# Nanobody variants against a glycerophosphodiester phosphodiesterase

The target is glycerophosphodiester phosphodiesterase from Kurthia.

Target sequence: MSKLPIYAHRGVITKAPENSMAAFQQALEEQADGLEFDVQLTKDYVAIVTHDLNLKRLTGKNYQLNEVPYNQIRKLTVGKRFLKKGTTLLTFDELLAWLIPQQIPVNIELKESFIDQFAALESLVKKCGRLQHVHISSFHEDVLRDVKRINPSLETAFIPKKAFDWTSLQAAAHIDVIHANKKRYYKAKYLNAAQQAGKKVRFYNITGQENCLKNPHQTVIGWITDYPAVVYKNSVS

Starting nanobody, numbered sequentially along the chain: QLQLVESGGGLVQAGGSMRLSCAASRNIINDQVGWHRQAPGKQRELVAKIWFVQTDYADSVKGRFTISRDNTKNTVYLQMNSLKVEDTAVYYCAAYPLRLRSSYWGQGTQVTVSS

Predicted structure:
Amino acid sequence: MSKLPIYAHRGVITKAPENSMAAFQQALEEQADGLEFDVQLTKDYVAIVTHDLNLKRLTGKNYQLNEVPYNQIRKLTVGKRFLKKGTTLLTFDELLAWLIPQQIPVNIELKESFIDQFAALESLVKKCGRLQHVHISSFHEDVLRDVKRINPSLETAFIPKKAFDWTSLQAAAHIDVIHANKKRYYKAKYLNAAQQAGKKVRFYNITGQENCLKNPHQTVIGWITDYPAVVYKNSVS
Amino acid sequence: QLQLVESGGGLVQAGGSMRLSCAASRNIINDQVGWHRQAPGKQRELVAKIWFVQTDYADSVKGRFTISRDNTKNTVYLQMNSLKVEDTAVYYCAAYPLRLRSSYWGQGTQVTVSS
Repeated sequence: MSKLPIYAHRGVITKAPENSMAAFQQALEEQADGLEFDVQLTKDYVAIVTHDLNLKRLTGKNYQLNEVPYNQIRKLTVGKRFLKKGTTLLTFDELLAWLIPQQIPVNIELKESFIDQFAALESLVKKCGRLQHVHISSFHEDVLRDVKRINPSLETAFIPKKAFDWTSLQAAAHIDVIHANKKRYYKAKYLNAAQQAGKKVRFYNITGQENCLKNPHQTVIGWITDYPAVVYKNSVS
Repeated sequence: QLQLVESGGGLVQAGGSMRLSCAASRNIINDQVGWHRQAPGKQRELVAKIWFVQTDYADSVKGRFTISRDNTKNTVYLQMNSLKVEDTAVYYCAAYPLRLRSSYWGQGTQVTVSS
């Protein structure tokens, strides 16, 4: 009956380079309600829309992004498997300029290069005020604590690893939502822990074949997927 | 091209209850819908909002007010319990369509809470 919001993970990466403008544009065509993307910082604190801190996988260059100034980063090409000449890495500011007129929901995942970078984090969080539907996710609790210090009203989502104790959620004021791997955590133990703590969950690694899409647990507030059209089709009815 | 019509306002004694309705001229299943209020001499403030299954409330109304929706009727409700004189205001329904910067507003309904 009730449809949940579907976030396209790094855009639609089956048809375009991950974290690219083309991938985000494709997500709108494929029934995504919102976008999820990753942000890292360069050496000179320019926010780049990309997942890995090391650039080898996407660019062939064995650089750590946070050890290279933006002027060198902007010359790099990604995504030649999808585009003949490839494309450049997006800055957060470039993506934001496109997002503002769209006003689509966004999940912004802040990566490890934001740890202890309060000034750059403050700049990014303030820019999110131009978006109507935004939440911040991270694997790093200290980043989420800093987000809450800058803007207590901004929704924060924690991405747990295996060692995380879900019974600690009730005391975790810096965590509004959990973003969890479906296969590992869509189980009564974890869903009940979230419910008892008054926290909500979004599940990632959703393929569209999951039975829970039709009758999600009451703690679930969204899906994060590489396959937004399939998830949409299988979540209605 | 979205029209919103509020109903259900009126006069009520403190401690009483009232339910406001916001009827939309089209399907609003994907839209964020909120109730706002403006008391005399004050700025308009958000009271409650709903987007899909997520709800959010102003601190001043938490535990007393409940926002809900019926997508088969294109209608959003505000159930107001334990009303206080301070809740006296014009209440507006607003919708924020997905992928648009625009907002659509109803004309408002008066709620007056008497002591």

All structures and binding effects here are model predictions, and experiments might show otherwise.

## CDR3 near target Q132

The first variant carries Y96->R in the binder's CDR3, where the tyrosine only grazes target Q132. What happens to predicted binding is that it goes down. The model cannot place this variant with confidence, so there are no reliable contacts to explain the loss. The starting design remains the running best.

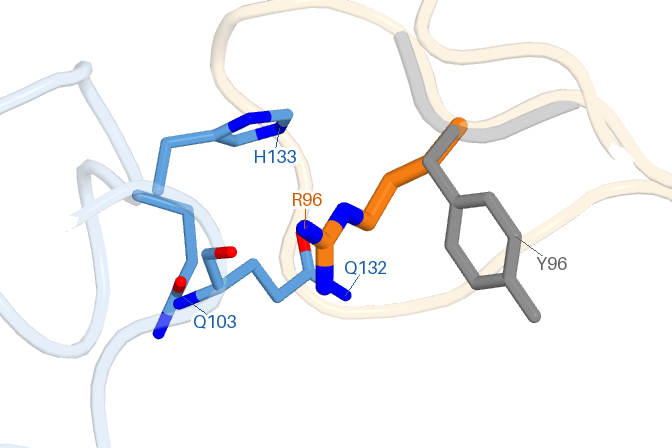
Y96->R laid onto the earlier design's pose, with the old side chain gray, the new one orange, and target Q103, Q132 and H133 blue. These views use one predicted model apiece and draw its polar contacts as dashes; the discussion ignores those that don't recur across predictions.

Y96->A trims the same tyrosine beside target Q132 to a methyl group. As the model sees it, this is a loss for binding. The pose is again uncertain. The ring may help support CDR3 in this design, though its faint target contact offers little evidence. Y96 stays.

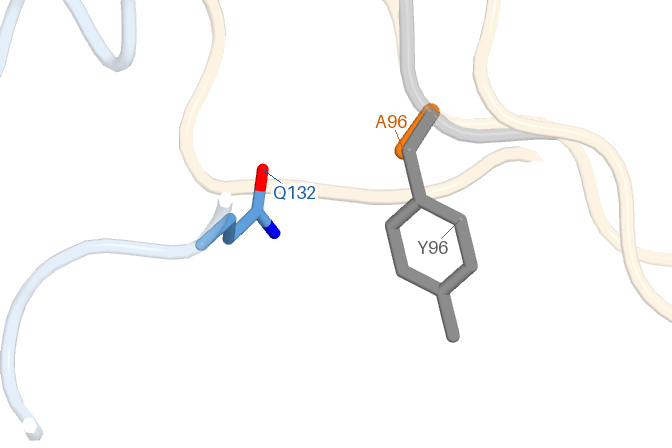
Y96->A laid onto the earlier design's pose, beside target Q132.

## CDR1 and CDR2 around target P5, D33 and P105

Q32->F replaces a CDR1 glutamine that rests against target H133. Applied to this binder, it yields tighter predicted binding. The phenylalanine keeps the H133 contact and also reaches target P105, probably because a flat, nonpolar ring fits against histidine and proline better than a flexible amide does. F32 is carried forward.

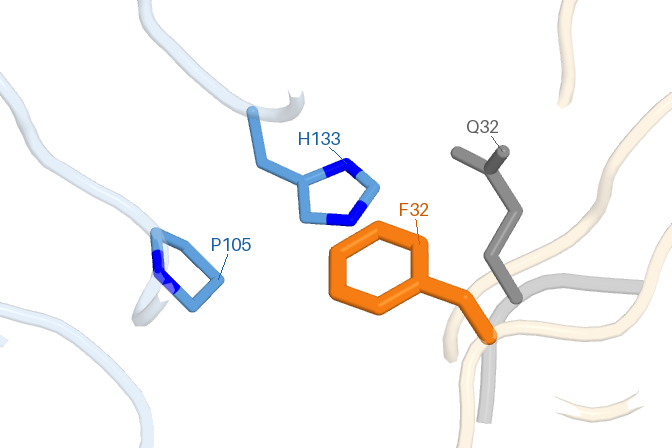
Q32->F beside target P105 and H133.

In CDR2, W51->R replaces a tryptophan lying against target P5, Y7 and P105. Were the binder to take on this mutation, the expected result would be a large loss of binding. No dependable pose emerges. A charged, flexible chain is presumably a poor substitute for a broad ring among these largely nonpolar neighbours. W51 is kept.

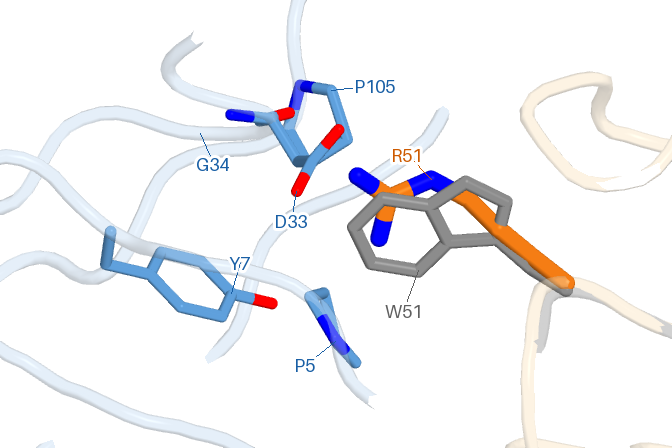
W51->R laid onto the earlier design's pose, with target P5, Y7, D33 and P105.

N30->R lengthens a CDR1 residue that only just reaches target D33. It would seem that this leaves predicted affinity higher. The arginine forms a salt bridge with D33 and hydrogen bonds to both the backbone and side chain of target Q31. Its reach and positive charge likely suit this acidic spot. R30 joins F32 in the running best.

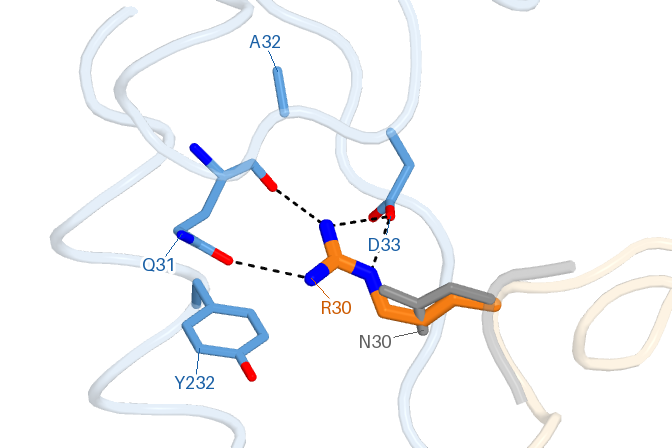
N30->R with target Q31, A32, D33 and Y232.

F52->L alters the CDR2 ring that nestles against target K3, L4, P5 and D33. Given this mutation, the model expects greatly diminished binding, and it cannot settle on a pose. Leucine is still hydrophobic, which suggests that the site depends on the ring's size and shape. F52 stays.

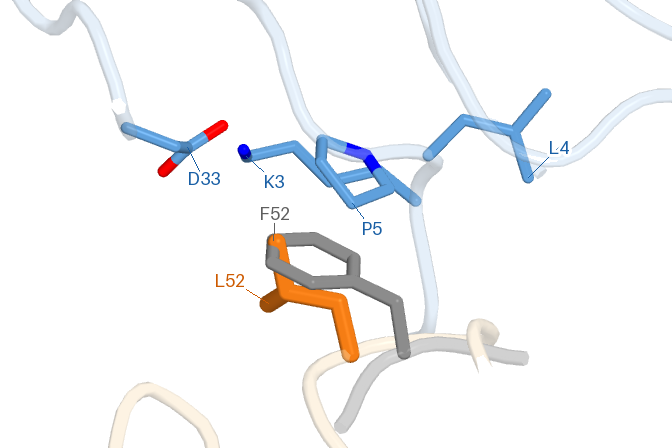
F52->L among target K3, L4, P5 and D33.

W51->Y puts a different aromatic where the binder's tryptophan now touches target P5, Y7, D33 and P105. Predicted binding goes down sharply, and the variant has no trustworthy placement. Tyrosine may cover too little of the patch while bringing a hydroxyl that is costly to bury. The running best is unchanged.

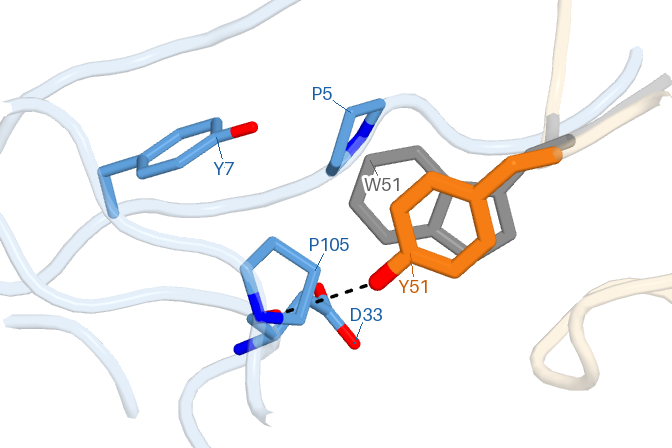
W51->Y beside target P5, Y7, D33 and P105.

## The target's N-terminus and the surface around P105

I29->V shortens a CDR1 side chain that brushes target S2 and K3. In the model's view, this is essentially a non-event for binding. Valine retains a faint contact with S2, and the missing carbon probably contributes little at this edge of the interface. The running best keeps I29.

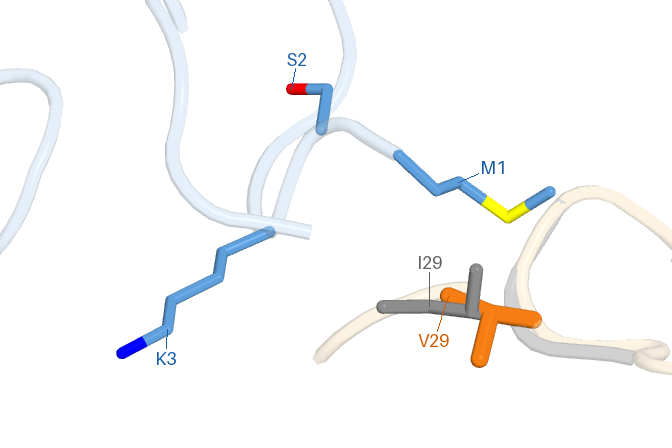
I29->V near target M1, S2 and K3.

F32->S exchanges the binder's ring against target P105 and H133 for a small polar group. This yields a binder predicted to be looser. Serine only skims H133 and misses P105, consistent with a need for nonpolar bulk here. Elsewhere, binder R99 loses its hydrogen bond to the backbone of target L28. F32 is retained.

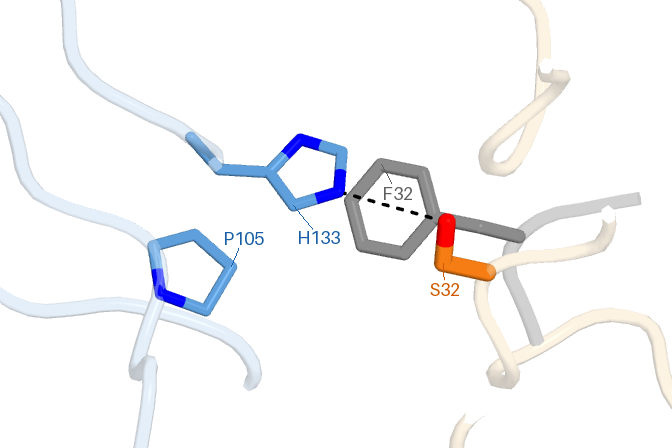
F32->S beside target P105 and H133.

F52->V places a short, branched side chain where the binder's phenylalanine meets target K3, L4, P5 and D33. Were the binder to adopt it, the computed result would be a loss of binding. Valine holds only P5, and binder R30 loses its hydrogen bond to the backbone of target Q31.

Meanwhile, binder I29 settles against target S2, and binder N71 forms a hydrogen bond to that serine. These additions may explain why valine costs less than leucine, but they apparently cannot replace the ring's coverage. F52 remains.

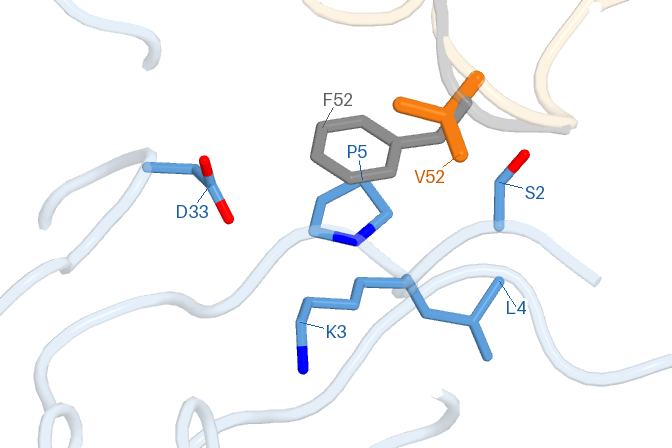
F52->V with target S2, K3, L4, P5 and D33.

## CDR3 near target L28

R99->N changes a CDR3 arginine that leans on target L28 and hydrogen bonds to its backbone. It would seem that modelled affinity stays about where it was. Asparagine makes only glancing contacts with target L28, Q102 and I104, while binder R101 gains a hydrogen bond to the backbone of target I100. One bond may offset the other. The running best keeps R99.

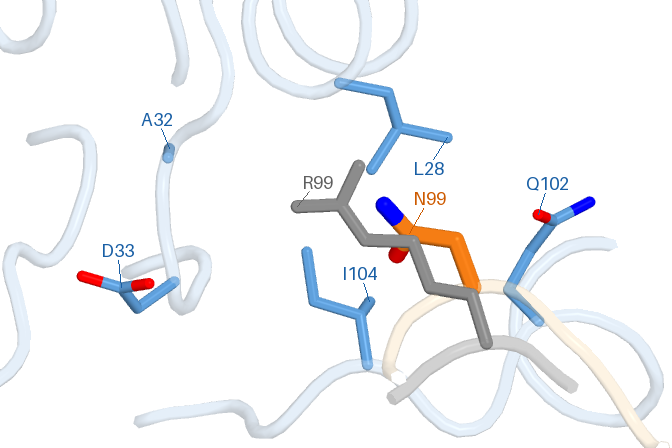
R99->N with target L28, Q102 and I104.

## The rings facing target P105

W51->F substitutes a single ring for the binder's double ring against target P5, Y7, D33 and P105. Given this mutation, the model expects diminished binding. Phenylalanine keeps only the two prolines, and binder Q54 comes away from target I221.

The loss is milder than with tyrosine or arginine, which suggests that a nonpolar ring does part of the job and tryptophan's larger surface does the rest. W51 stays.

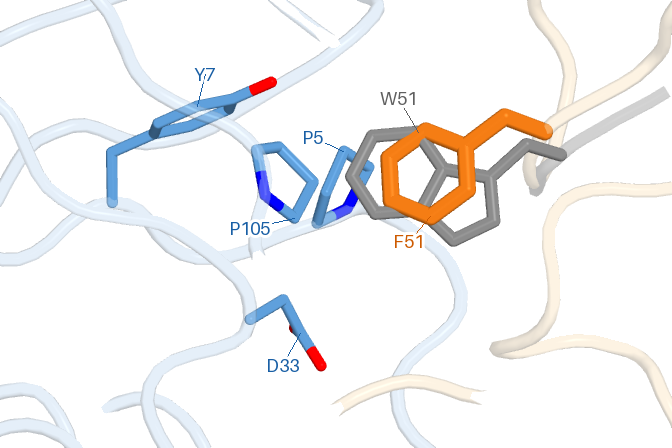
W51->F beside target P5, Y7, D33 and P105.

F32->Y adds a hydroxyl to the binder ring that spans target P105 and H133. What happens to computed binding is that it drops. Tyrosine rests on H133 alone, perhaps because the hydroxyl shifts the ring. Of the four residues seen at this position, only phenylalanine engages P105, a plausible reason for its advantage. F32 is kept.

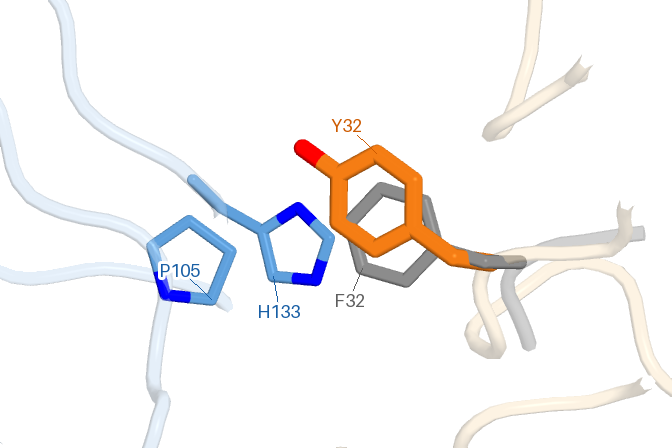
F32->Y with target P105 and H133.

## From the target's N-terminus to Q132 and H133

V53->W enlarges a CDR2 residue tucked against target L4 and I221. As the model sees it, the mutation makes little difference to binding. Tryptophan trades those contacts for light touches on target S2, K3 and L4. Binder Q54 loses hydrogen bonds to target E155 and R202, and binder R30 comes close to the like charge of target K3. These changes look unfavorable, so the contacts do not explain the even outcome. V53 remains.

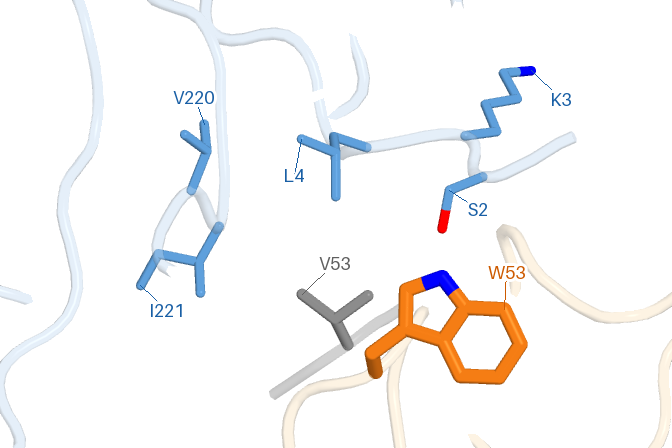
V53->W among target S2, K3, L4, V220 and I221.

I29->T puts a polar residue where the binder's isoleucine lightly meets target S2 and K3. Applied here, it yields a binder predicted to be roughly equivalent to the running best. Like valine, threonine just brushes S2, so this position appears tolerant of modest changes in size and polarity. I29 is retained.

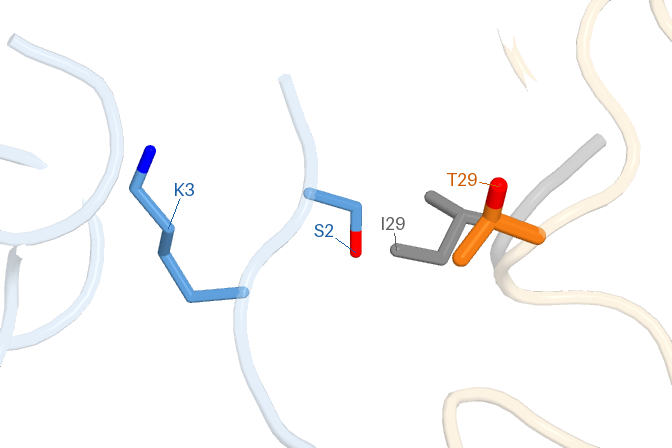
I29->T near target S2 and K3.

Y96->R is now made in the binder carrying R30 and F32, where Y96 has no persistent contact with the target. Were this binder to take it on, the predicted result would be a large improvement in binding. The arginine hydrogen bonds to target Q132 and H133. Binder R99 gives up its hydrogen bond to the backbone of target L28 and pairs backbone to backbone with target Q103, against which binder R101 now rests. R96 is carried forward.

The same mutation lowers predicted binding in the starting design. The two CDR1 mutations may hold the nanobody so that arginine's long side chain can find its partners, although no variant shows whether one or both are needed.

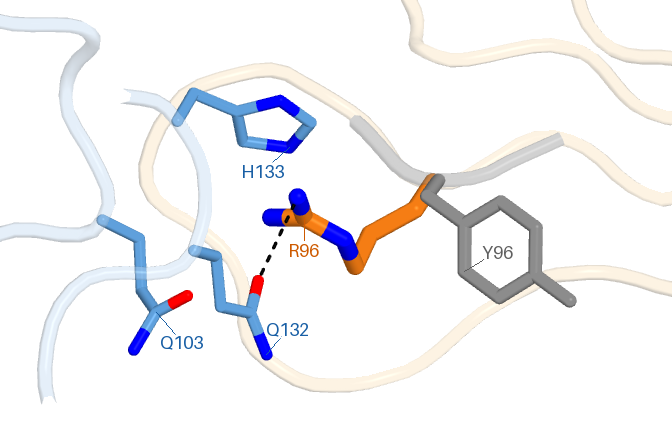
Y96->R with target Q103, Q132 and H133.

## The whole interface

The best design overall combines N30->R, Q32->F and Y96->R. It is predicted to bind far better than the start, and its interface is modelled with confidence.

Final sequence: QLQLVESGGGLVQAGGSMRLSCAASRNIIRDFVGWHRQAPGKQRELVAKIWFVQTDYADSVKGRFTISRDNTKNTVYLQMNSLKVEDTAVYYCAARPLRLRSSYWGQGTQVTVSS

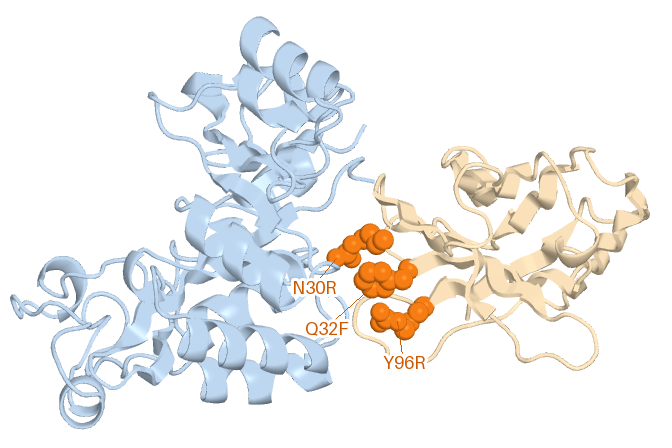
The final complex, with the target pale blue, the binder pale orange, and the side chains that differ from the start as orange spheres.

The predictions favor a binder with three particular aromatics: W51 across target P5 and P105, F52 against target K3, L4, P5 and D33, and F32 spanning target P105 and H133. Around these they favor arginines that reach polar partners: R30 for target D33 and, with R30 and F32 in place, R96 for target Q132 and H133. Binder positions 29, 53 and 99 tolerate the substitutions tried, with no clear predicted gain.

The predictions argue against shrinking the rings at 32, 51 or 52, using tyrosine at 32 or 51, and placing a positive charge at 51. They favor keeping broad, nonpolar rings on the target's prolines and putting charged side chains where they can form a salt bridge or hydrogen bonds.